Scientist: The surface this nanobody covers is largely helical, with exposed hydrophobic side chains among charged ones. It belongs to the FAD assembly factor SdhE from an unclassified Sandarakinorhabdus.

The target sequence is: MSHDHRLRRLNFRAWHRGTKEADLLIGGFATRYAAGWNDAELRWFEAILDEQDVDVMGWAFGTIAVPPAFQGPLMDDLKKLDYVAVAMR

The starting nanobody is: QVQLVESGGGLVQAGGSLRLSCAASGLNGRILVAGWFRQAPGKEREFVAAITLNGGIKYADSVKGRFTISRDNSKNTQYLQMNSLKPEDTAVYYCAAFVLPLGGGLRARLYWGQGTQVTVSS

Predicted complex (target, then binder):
Amino acid sequence: MSHDHRLRRLNFRAWHRGTKEADLLIGGFATRYAAGWNDAELRWFEAILDEQDVDVMGWAFGTIAVPPAFQGPLMDDLKKLDYVAVAMR
Amino acid sequence: QVQLVESGGGLVQAGGSLRLSCAASGLNGRILVAGWFRQAPGKEREFVAAITLNGGIKYADSVKGRFTISRDNSKNTQYLQMNSLKPEDTAVYYCAAFVLPLGGGLRARLYWGQGTQVTVSS
């Protein structure tokens, strides 16, 4: 799968979470950051997409502890929430 | 029920200043992200500025250096200070908030204000 095809699939998944609020957070995050990700960062986010939206959103909001496997700079970026405002349109 | 109410809009000469306010009432939660958007006639609504729970701030390129977002947490109110106003800043300005309700688990909700008109004459 080409890098470009992988990004298109990942963006589609990110924006089709089933609620407006999850789409804004997860989709907005992908829109803001994904174009600059390397393979390891893409794998991290693809693993995030396999998690329950309730958990991902709780991690981003700080209401649920982040599992060690997901801790790191990308989770720090997810917690910033500044991409949500731009995505709210 | 959360309600957002904008105020401070009006008519101003180019080069002038206005301060918009957005007061949140009925708040049963935390405002995770607060922001301002604007919509000029015949155009899509566009992002202007936002401030996050942790104090992160973002501006649209077209307003950077001229507009300042701030908040007063004691009043559940956010402000947009608009300086050096231009005719192209003419629009309806909307405040918005992404709110995490208390006791409501993990679902944030998006709220919009009614809008306030800003008109900048040349």

How does it sit there?

Colleague: CDR1 and CDR3 gather around the target's Phe61, while CDR2 and framework residues cover the stretch from Leu81 to Arg89. Numbering is sequential along each chain, with no antibody scheme. Every structure and binding effect we discuss is a computed prediction, not a measurement. Each step changes the incumbent, the best design so far, and is judged against it.

Scientist: What does Leu32Thr do in the binder's CDR1?

Colleague: It is predicted to impair binding. Leu32 lies against the target's Phe61, and with threonine there is no reliable pose. A shorter, more polar side chain probably covers that ring less well.

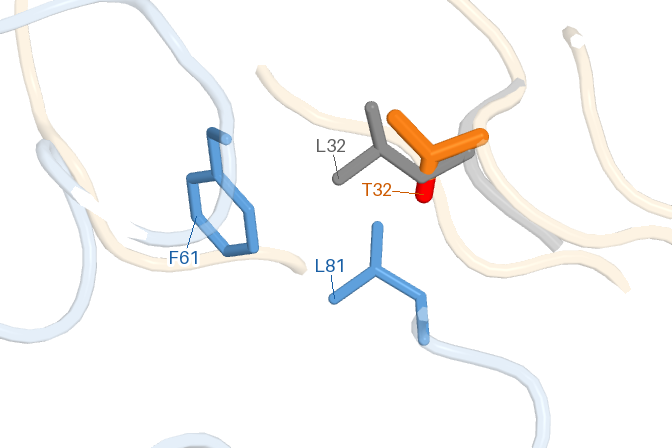
Leu32Thr on the earlier pose near target Phe61 and Leu81, with the old side chain gray, the new one orange and target residues blue. In every panel, a dashed line is a polar contact in that particular model; the text counts only contacts that most of the models share.

Scientist: And Ala96Leu, at the base of CDR3?

Colleague: Computed binding goes down. Ala96 only grazes the target's Met88, and the leucine variant has no dependable placement. There may be less room here than the light contact suggests.

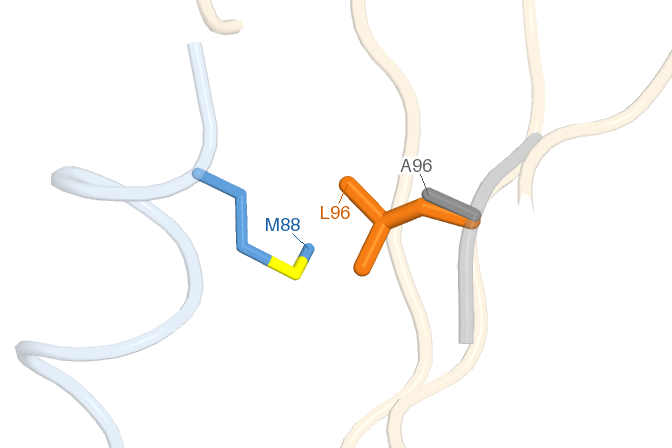
Ala96Leu on the earlier pose, beside target Met88.

Scientist: What about Ala108Gly, further along that loop?

Colleague: The modelled interface deteriorates. Alanine's methyl group rests on the target's Phe61, while the glycine version cannot be docked with confidence. Losing that group and loosening the backbone could both contribute.

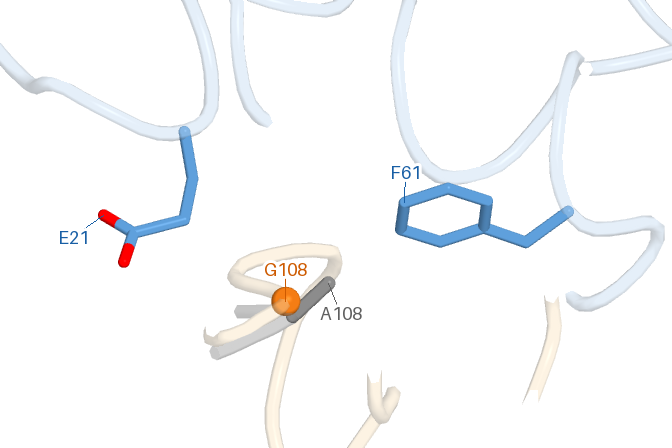
Ala108Gly on the earlier pose, near target Glu21 and Phe61.

Scientist: How does Phe98Asn fare, also in CDR3?

Colleague: It is inferior by the score. Phe98 lies against the target's Glu21, Phe61 and Val84, bridging separate parts of the site. Asparagine leaves the pose uncertain, presumably because a small amide cannot fill that space as a ring does.

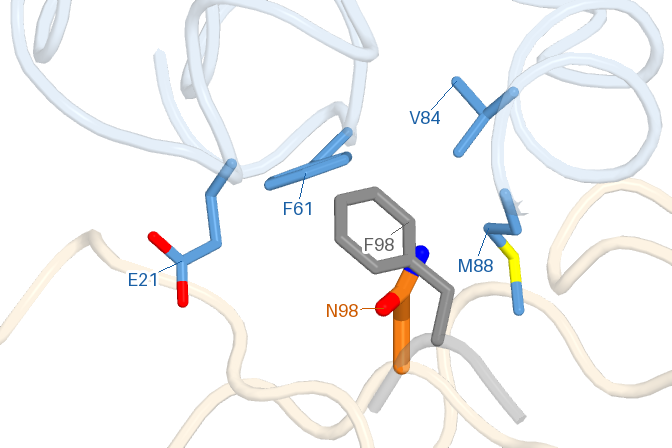
Phe98Asn with target Glu21, Phe61, Val84 and Met88.

Scientist: And Phe98Gly?

Colleague: That is predicted to impair binding too. Glycine has no side chain to offer those target residues, and no convincing complex emerges, which fits a need for bulk here.

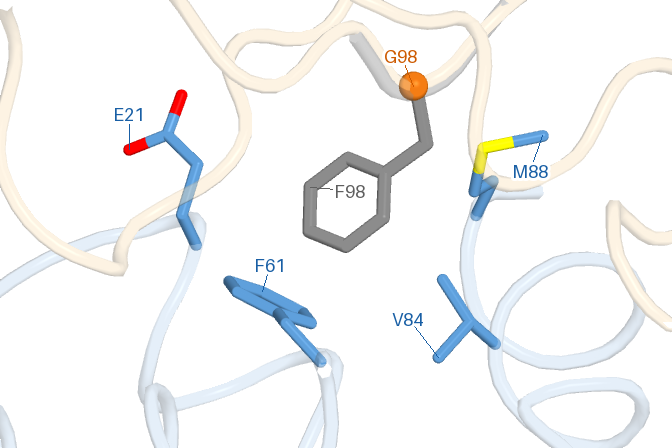
Phe98Gly on the earlier pose, among target Glu21, Phe61, Val84 and Met88.

Scientist: What happens with Ala50Leu in CDR2?

Colleague: Computed binding is about the same, so the incumbent stays. Alanine just brushes the target's Ala85, whereas leucine presses on both Ala85 and Asp82, and the backbone of binder Leu110 gains a hydrogen bond to target Glu21. However, binder Val33 loses Ala85, and binder Phe47 and Lys58 lose the target's Val86. The gains and losses seem to cancel.

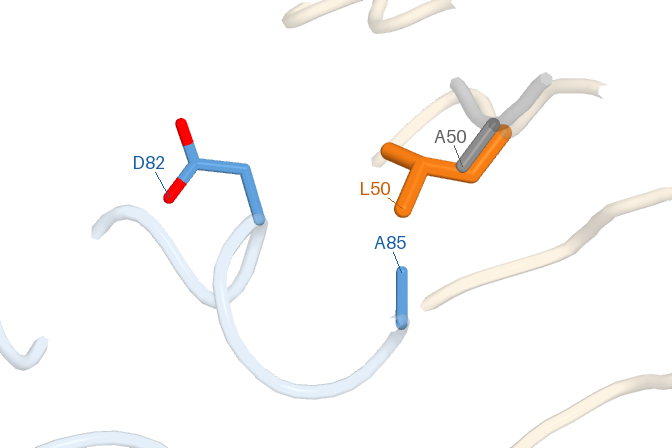
Ala50Leu beside target Asp82 and Ala85.

Scientist: What does Leu32Glu give in CDR1?

Colleague: A modelled interface that deteriorates. Leucine's contact with the target's Phe61 gives way to an unsettled pose. A carboxylate is costly to bury against an aromatic ring, so both this and threonine suggest a hydrophobic position.

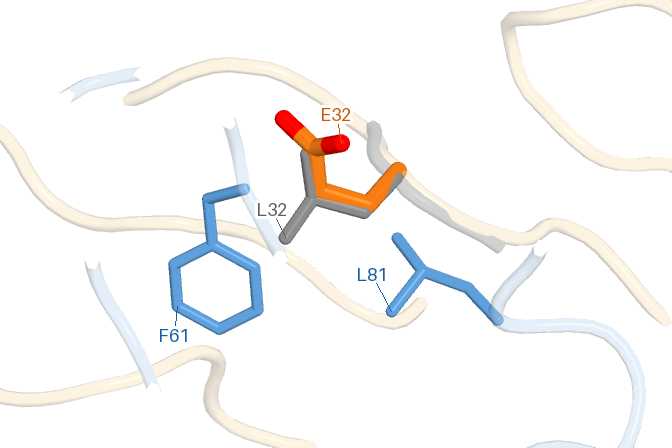
Leu32Glu on the earlier pose, near target Phe61 and Leu81.

Scientist: How about Ala96Phe?

Colleague: The variant is inferior by the score. Where alanine sits lightly by the target's Met88, phenylalanine yields no trustworthy pose. As with leucine, crowding is a plausible cause, either at the interface or within the nanobody.

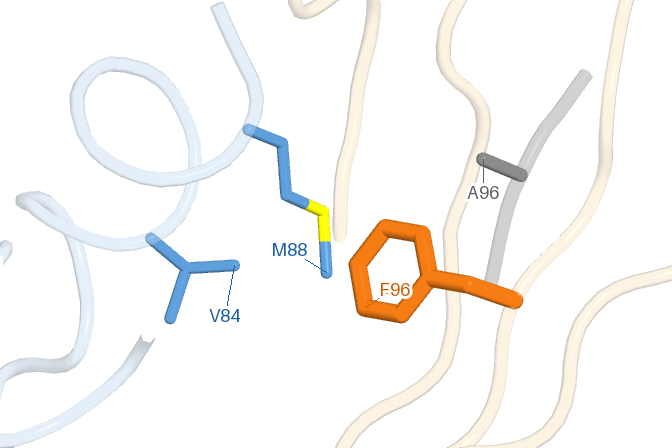
Ala96Phe near target Val84 and Met88.

Scientist: And Val33Phe in CDR1?

Colleague: Down goes computed binding. Val33 nestles against the target's Leu81 and Ala85, and the phenylalanine variant finds no secure position. Both side chains are hydrophobic, so size or shape is the likelier problem.

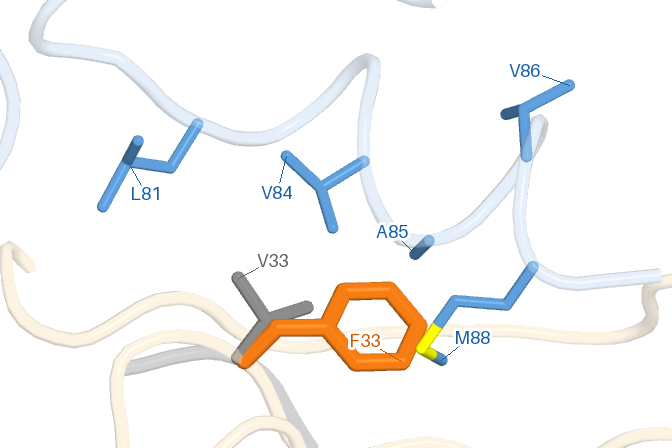
Val33Phe on the earlier pose, facing target Leu81, Val84, Ala85, Val86 and Met88.

Scientist: Where does Ala108Leu lead?

Colleague: It is predicted to impair binding. Alanine fits against the target's Phe61, but with leucine the arrangement is in doubt. Since glycine also falls short, the space may suit a methyl group and little more.

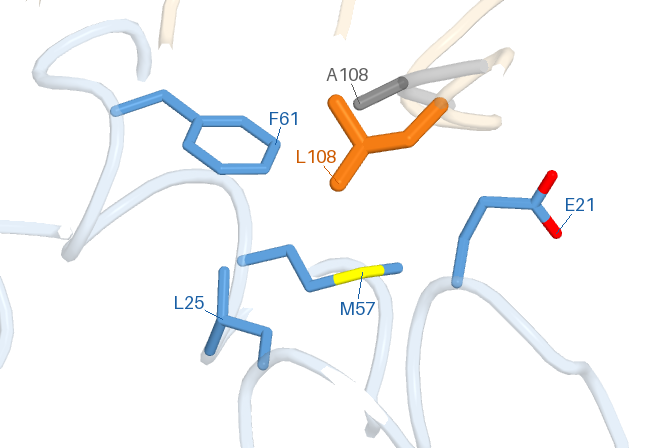
Ala108Leu with target Glu21, Leu25, Met57 and Phe61.

Scientist: What is the effect of Phe98Tyr?

Colleague: The modelled interface improves greatly, and this becomes the incumbent. Tyrosine keeps the ring's contacts with the target's Glu21, Phe61 and Val84, adds Met88, and forms a hydrogen bond to the Glu21 backbone. Binder Leu110 also settles against target Lys20 and makes its own backbone hydrogen bond to Glu21. The added hydroxyl appears to supply a polar anchor without sacrificing the aromatic fit.

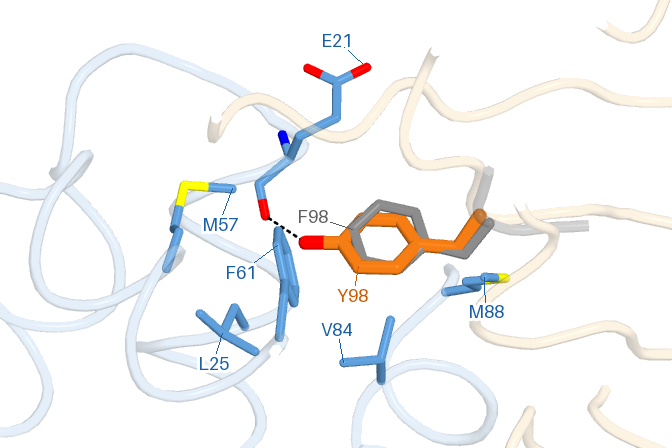
Phe98Tyr among target Glu21, Leu25, Met57, Phe61, Val84 and Met88.

Scientist: With Tyr98 in place, what does Arg107Leu do in CDR3?

Colleague: Computed binding goes up, and the change is kept. Arginine hardly reaches the target's Val54, whereas leucine lies against Met57, although binder Leu106 loses contact with target Gly58. A compact nonpolar side chain probably suits this hydrophobic patch better than a long charged one.

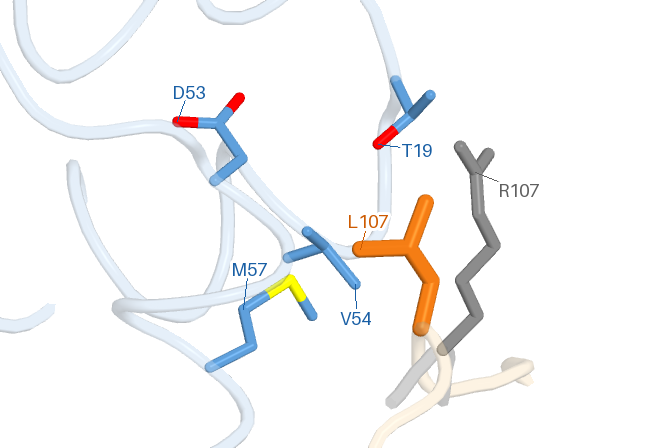
Arg107Leu near target Thr19, Asp53, Val54 and Met57.

Scientist: And Leu107Phe on that design?

Colleague: It is inferior by the score, so leucine stays. The ring touches the target's Val54 as well as Met57, but binder Lys58 loses a contact it now has with target Asp82. The contacts don't clearly explain the result, though they show that touching more of the patch is not enough.

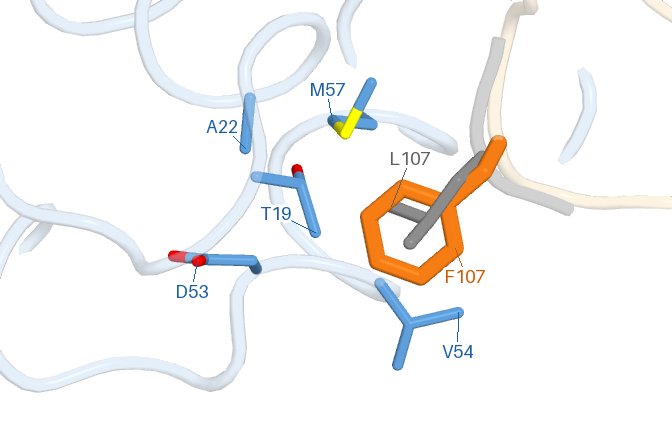
Leu107Phe with target Thr19, Ala22, Asp53, Val54 and Met57.

Scientist: What about its neighbour, with Leu106Tyr?

Colleague: The modelled interface deteriorates. In this comparison leucine merely skims the target's Phe61, and tyrosine only skims Val54, Met57 and Phe61. Meanwhile binder Tyr98 loses the target's Met88. The larger ring finds no firm seat and may disturb the loop.

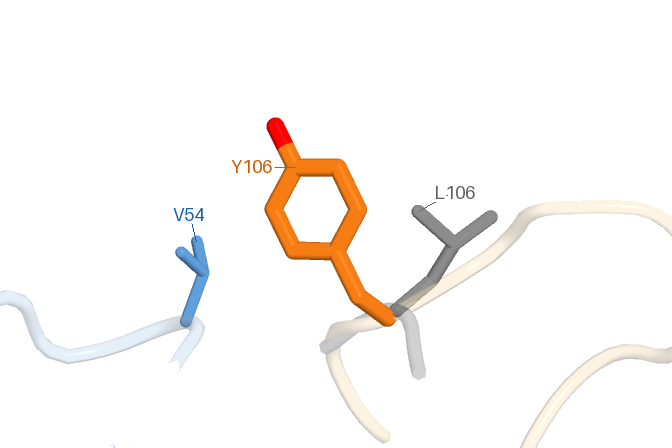
Leu106Tyr beside target Val54.

Scientist: How does Tyr98Trp compare?

Colleague: Computed binding goes down sharply. Tryptophan keeps the target's Phe61 and Val84 but loses Glu21, hydrogen bond included, and Met88. The whole nanobody shifts. Its Val33 and Phe47 leave Ala85 for Phe61 and Asp82 respectively, its Phe37 loses Met88, and its Asn54 bonds to the backbone of target Gly62. The double ring seems too large for the place tyrosine fills.

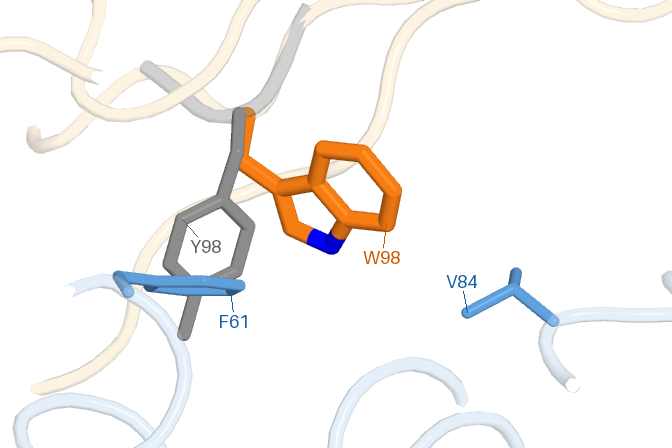
Tyr98Trp with target Phe61 and Val84, the old binder laid onto the new pose.

Scientist: And Ala108Glu?

Colleague: That is predicted to impair binding severely. Alanine's contact with the target's Phe61 is replaced by no credible pose at all. Glutamate would bring bulk and charge into an apparently tight spot near the target's own Glu21, where repulsion may add to the cost.

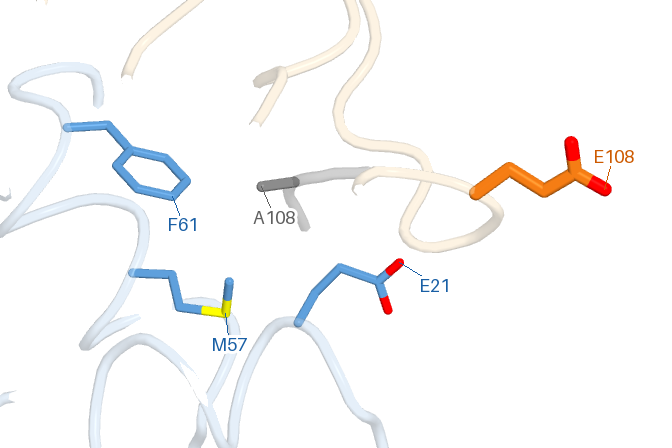
Ala108Glu on the earlier pose, near target Glu21, Met57 and Phe61.

Scientist: What comes of Lys58Met in CDR2?

Colleague: It is superior by the score and becomes the incumbent. Lysine lies against the target's Asp82, but its positive charge is close to target Arg32. Methionine keeps the Asp82 contact without the charge, which likely relieves repulsion. Elsewhere, binder Phe37 gains the target's Arg89, and Tyr98 trades Met88 for Leu24.

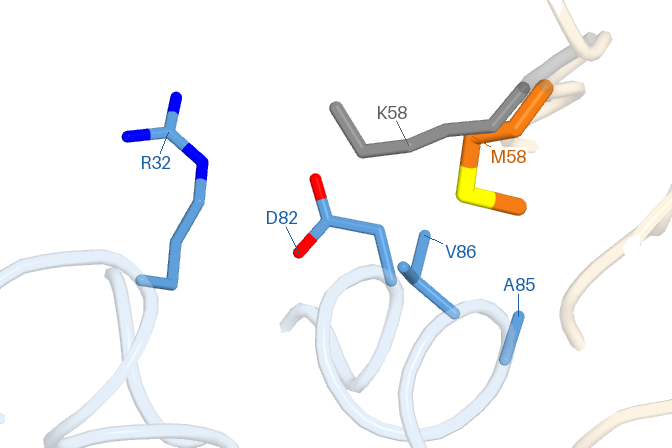
Lys58Met with target Arg32, Asp82, Ala85 and Val86.

Scientist: What does Arg109His do in CDR3?

Colleague: Computed binding goes down, and arginine stays. It forms a salt bridge with the target's Glu21 in the starting model, but by now makes only slight contact, as does histidine. Binder Tyr98 loses the target's Leu24. Weaker attraction to Glu21 might matter, but the local contacts leave the cause open.

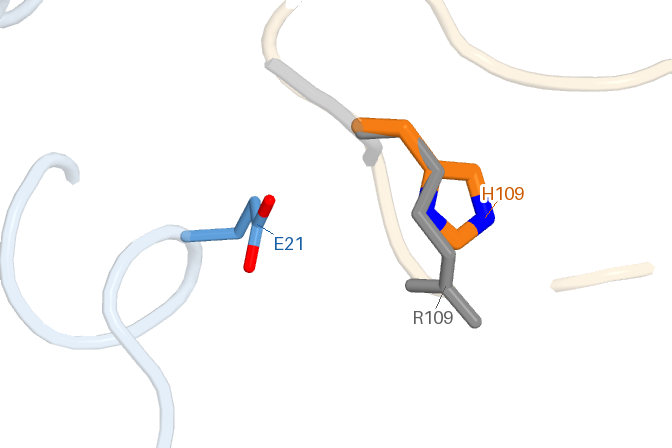
Arg109His beside target Glu21.

Scientist: And Leu106Gly?

Colleague: The modelled interface improves, so glycine is kept. Leucine's contacts vary between models, and here it rests on the target's Val54 and Ile64. Glycine only brushes Met57 and Phe61, and binder Leu107 loses Met57, so the contacts don't account for the gain. Given the tyrosine result, the loop may benefit from less bulk or a freer backbone here.

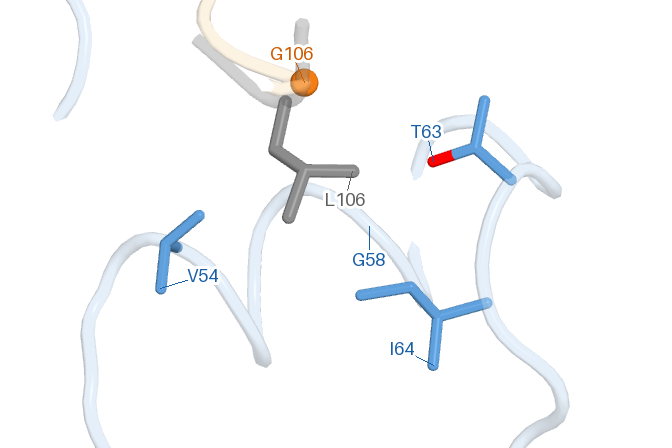
Leu106Gly near target Val54, Gly58, Thr63 and Ile64.

Scientist: Which design comes out best overall?

Colleague: The one carrying Lys58Met/Phe98Tyr/Leu106Gly/Arg107Leu. It is far superior to the start by the score, and its interface is predicted with confidence.

Its sequence is: QVQLVESGGGLVQAGGSLRLSCAASGLNGRILVAGWFRQAPGKEREFVAAITLNGGIMYADSVKGRFTISRDNSKNTQYLQMNSLKPEDTAVYYCAAYVLPLGGGGLARLYWGQGTQVTVSS

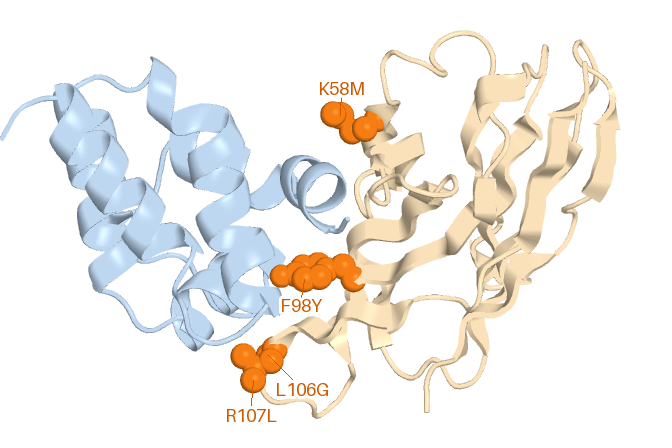
The final complex, target pale blue and binder pale orange, with side chains that differ from the start as orange spheres.

Scientist: So what does this target want from a binder?

Colleague: The predictions favor a close hydrophobic fit around its Phe61, with a polar anchor at Glu21. Binder Tyr98 provides both, touching Glu21, Leu24, Phe61 and Val84 and bonding to the Glu21 backbone. Binder Leu32, Leu100 and Ala108 also surround Phe61, while Arg30 bonds to its backbone and Leu110 adds a backbone hydrogen bond to Glu21.

Along the target's stretch from Leu81 to Arg89, the models place binder Val33 and the framework aromatics Phe37, Phe47 and Trp112, although those aromatics are untested by any change. At the edges, the predictions favor uncharged methionine at binder position 58 near the target's Arg32, leucine at 107 by the target's Val54, glycine at 106, and arginine over histidine at 109.

They disfavor polar replacements for the binder's Leu32, extra bulk at 33 or 96, aromatic rings at 106 or 107, and either shrinking or enlarging Ala108, above all to an acidic residue. At 98 they favor a single ring bearing a hydroxyl, with neither small side chains nor tryptophan able to stand in for it.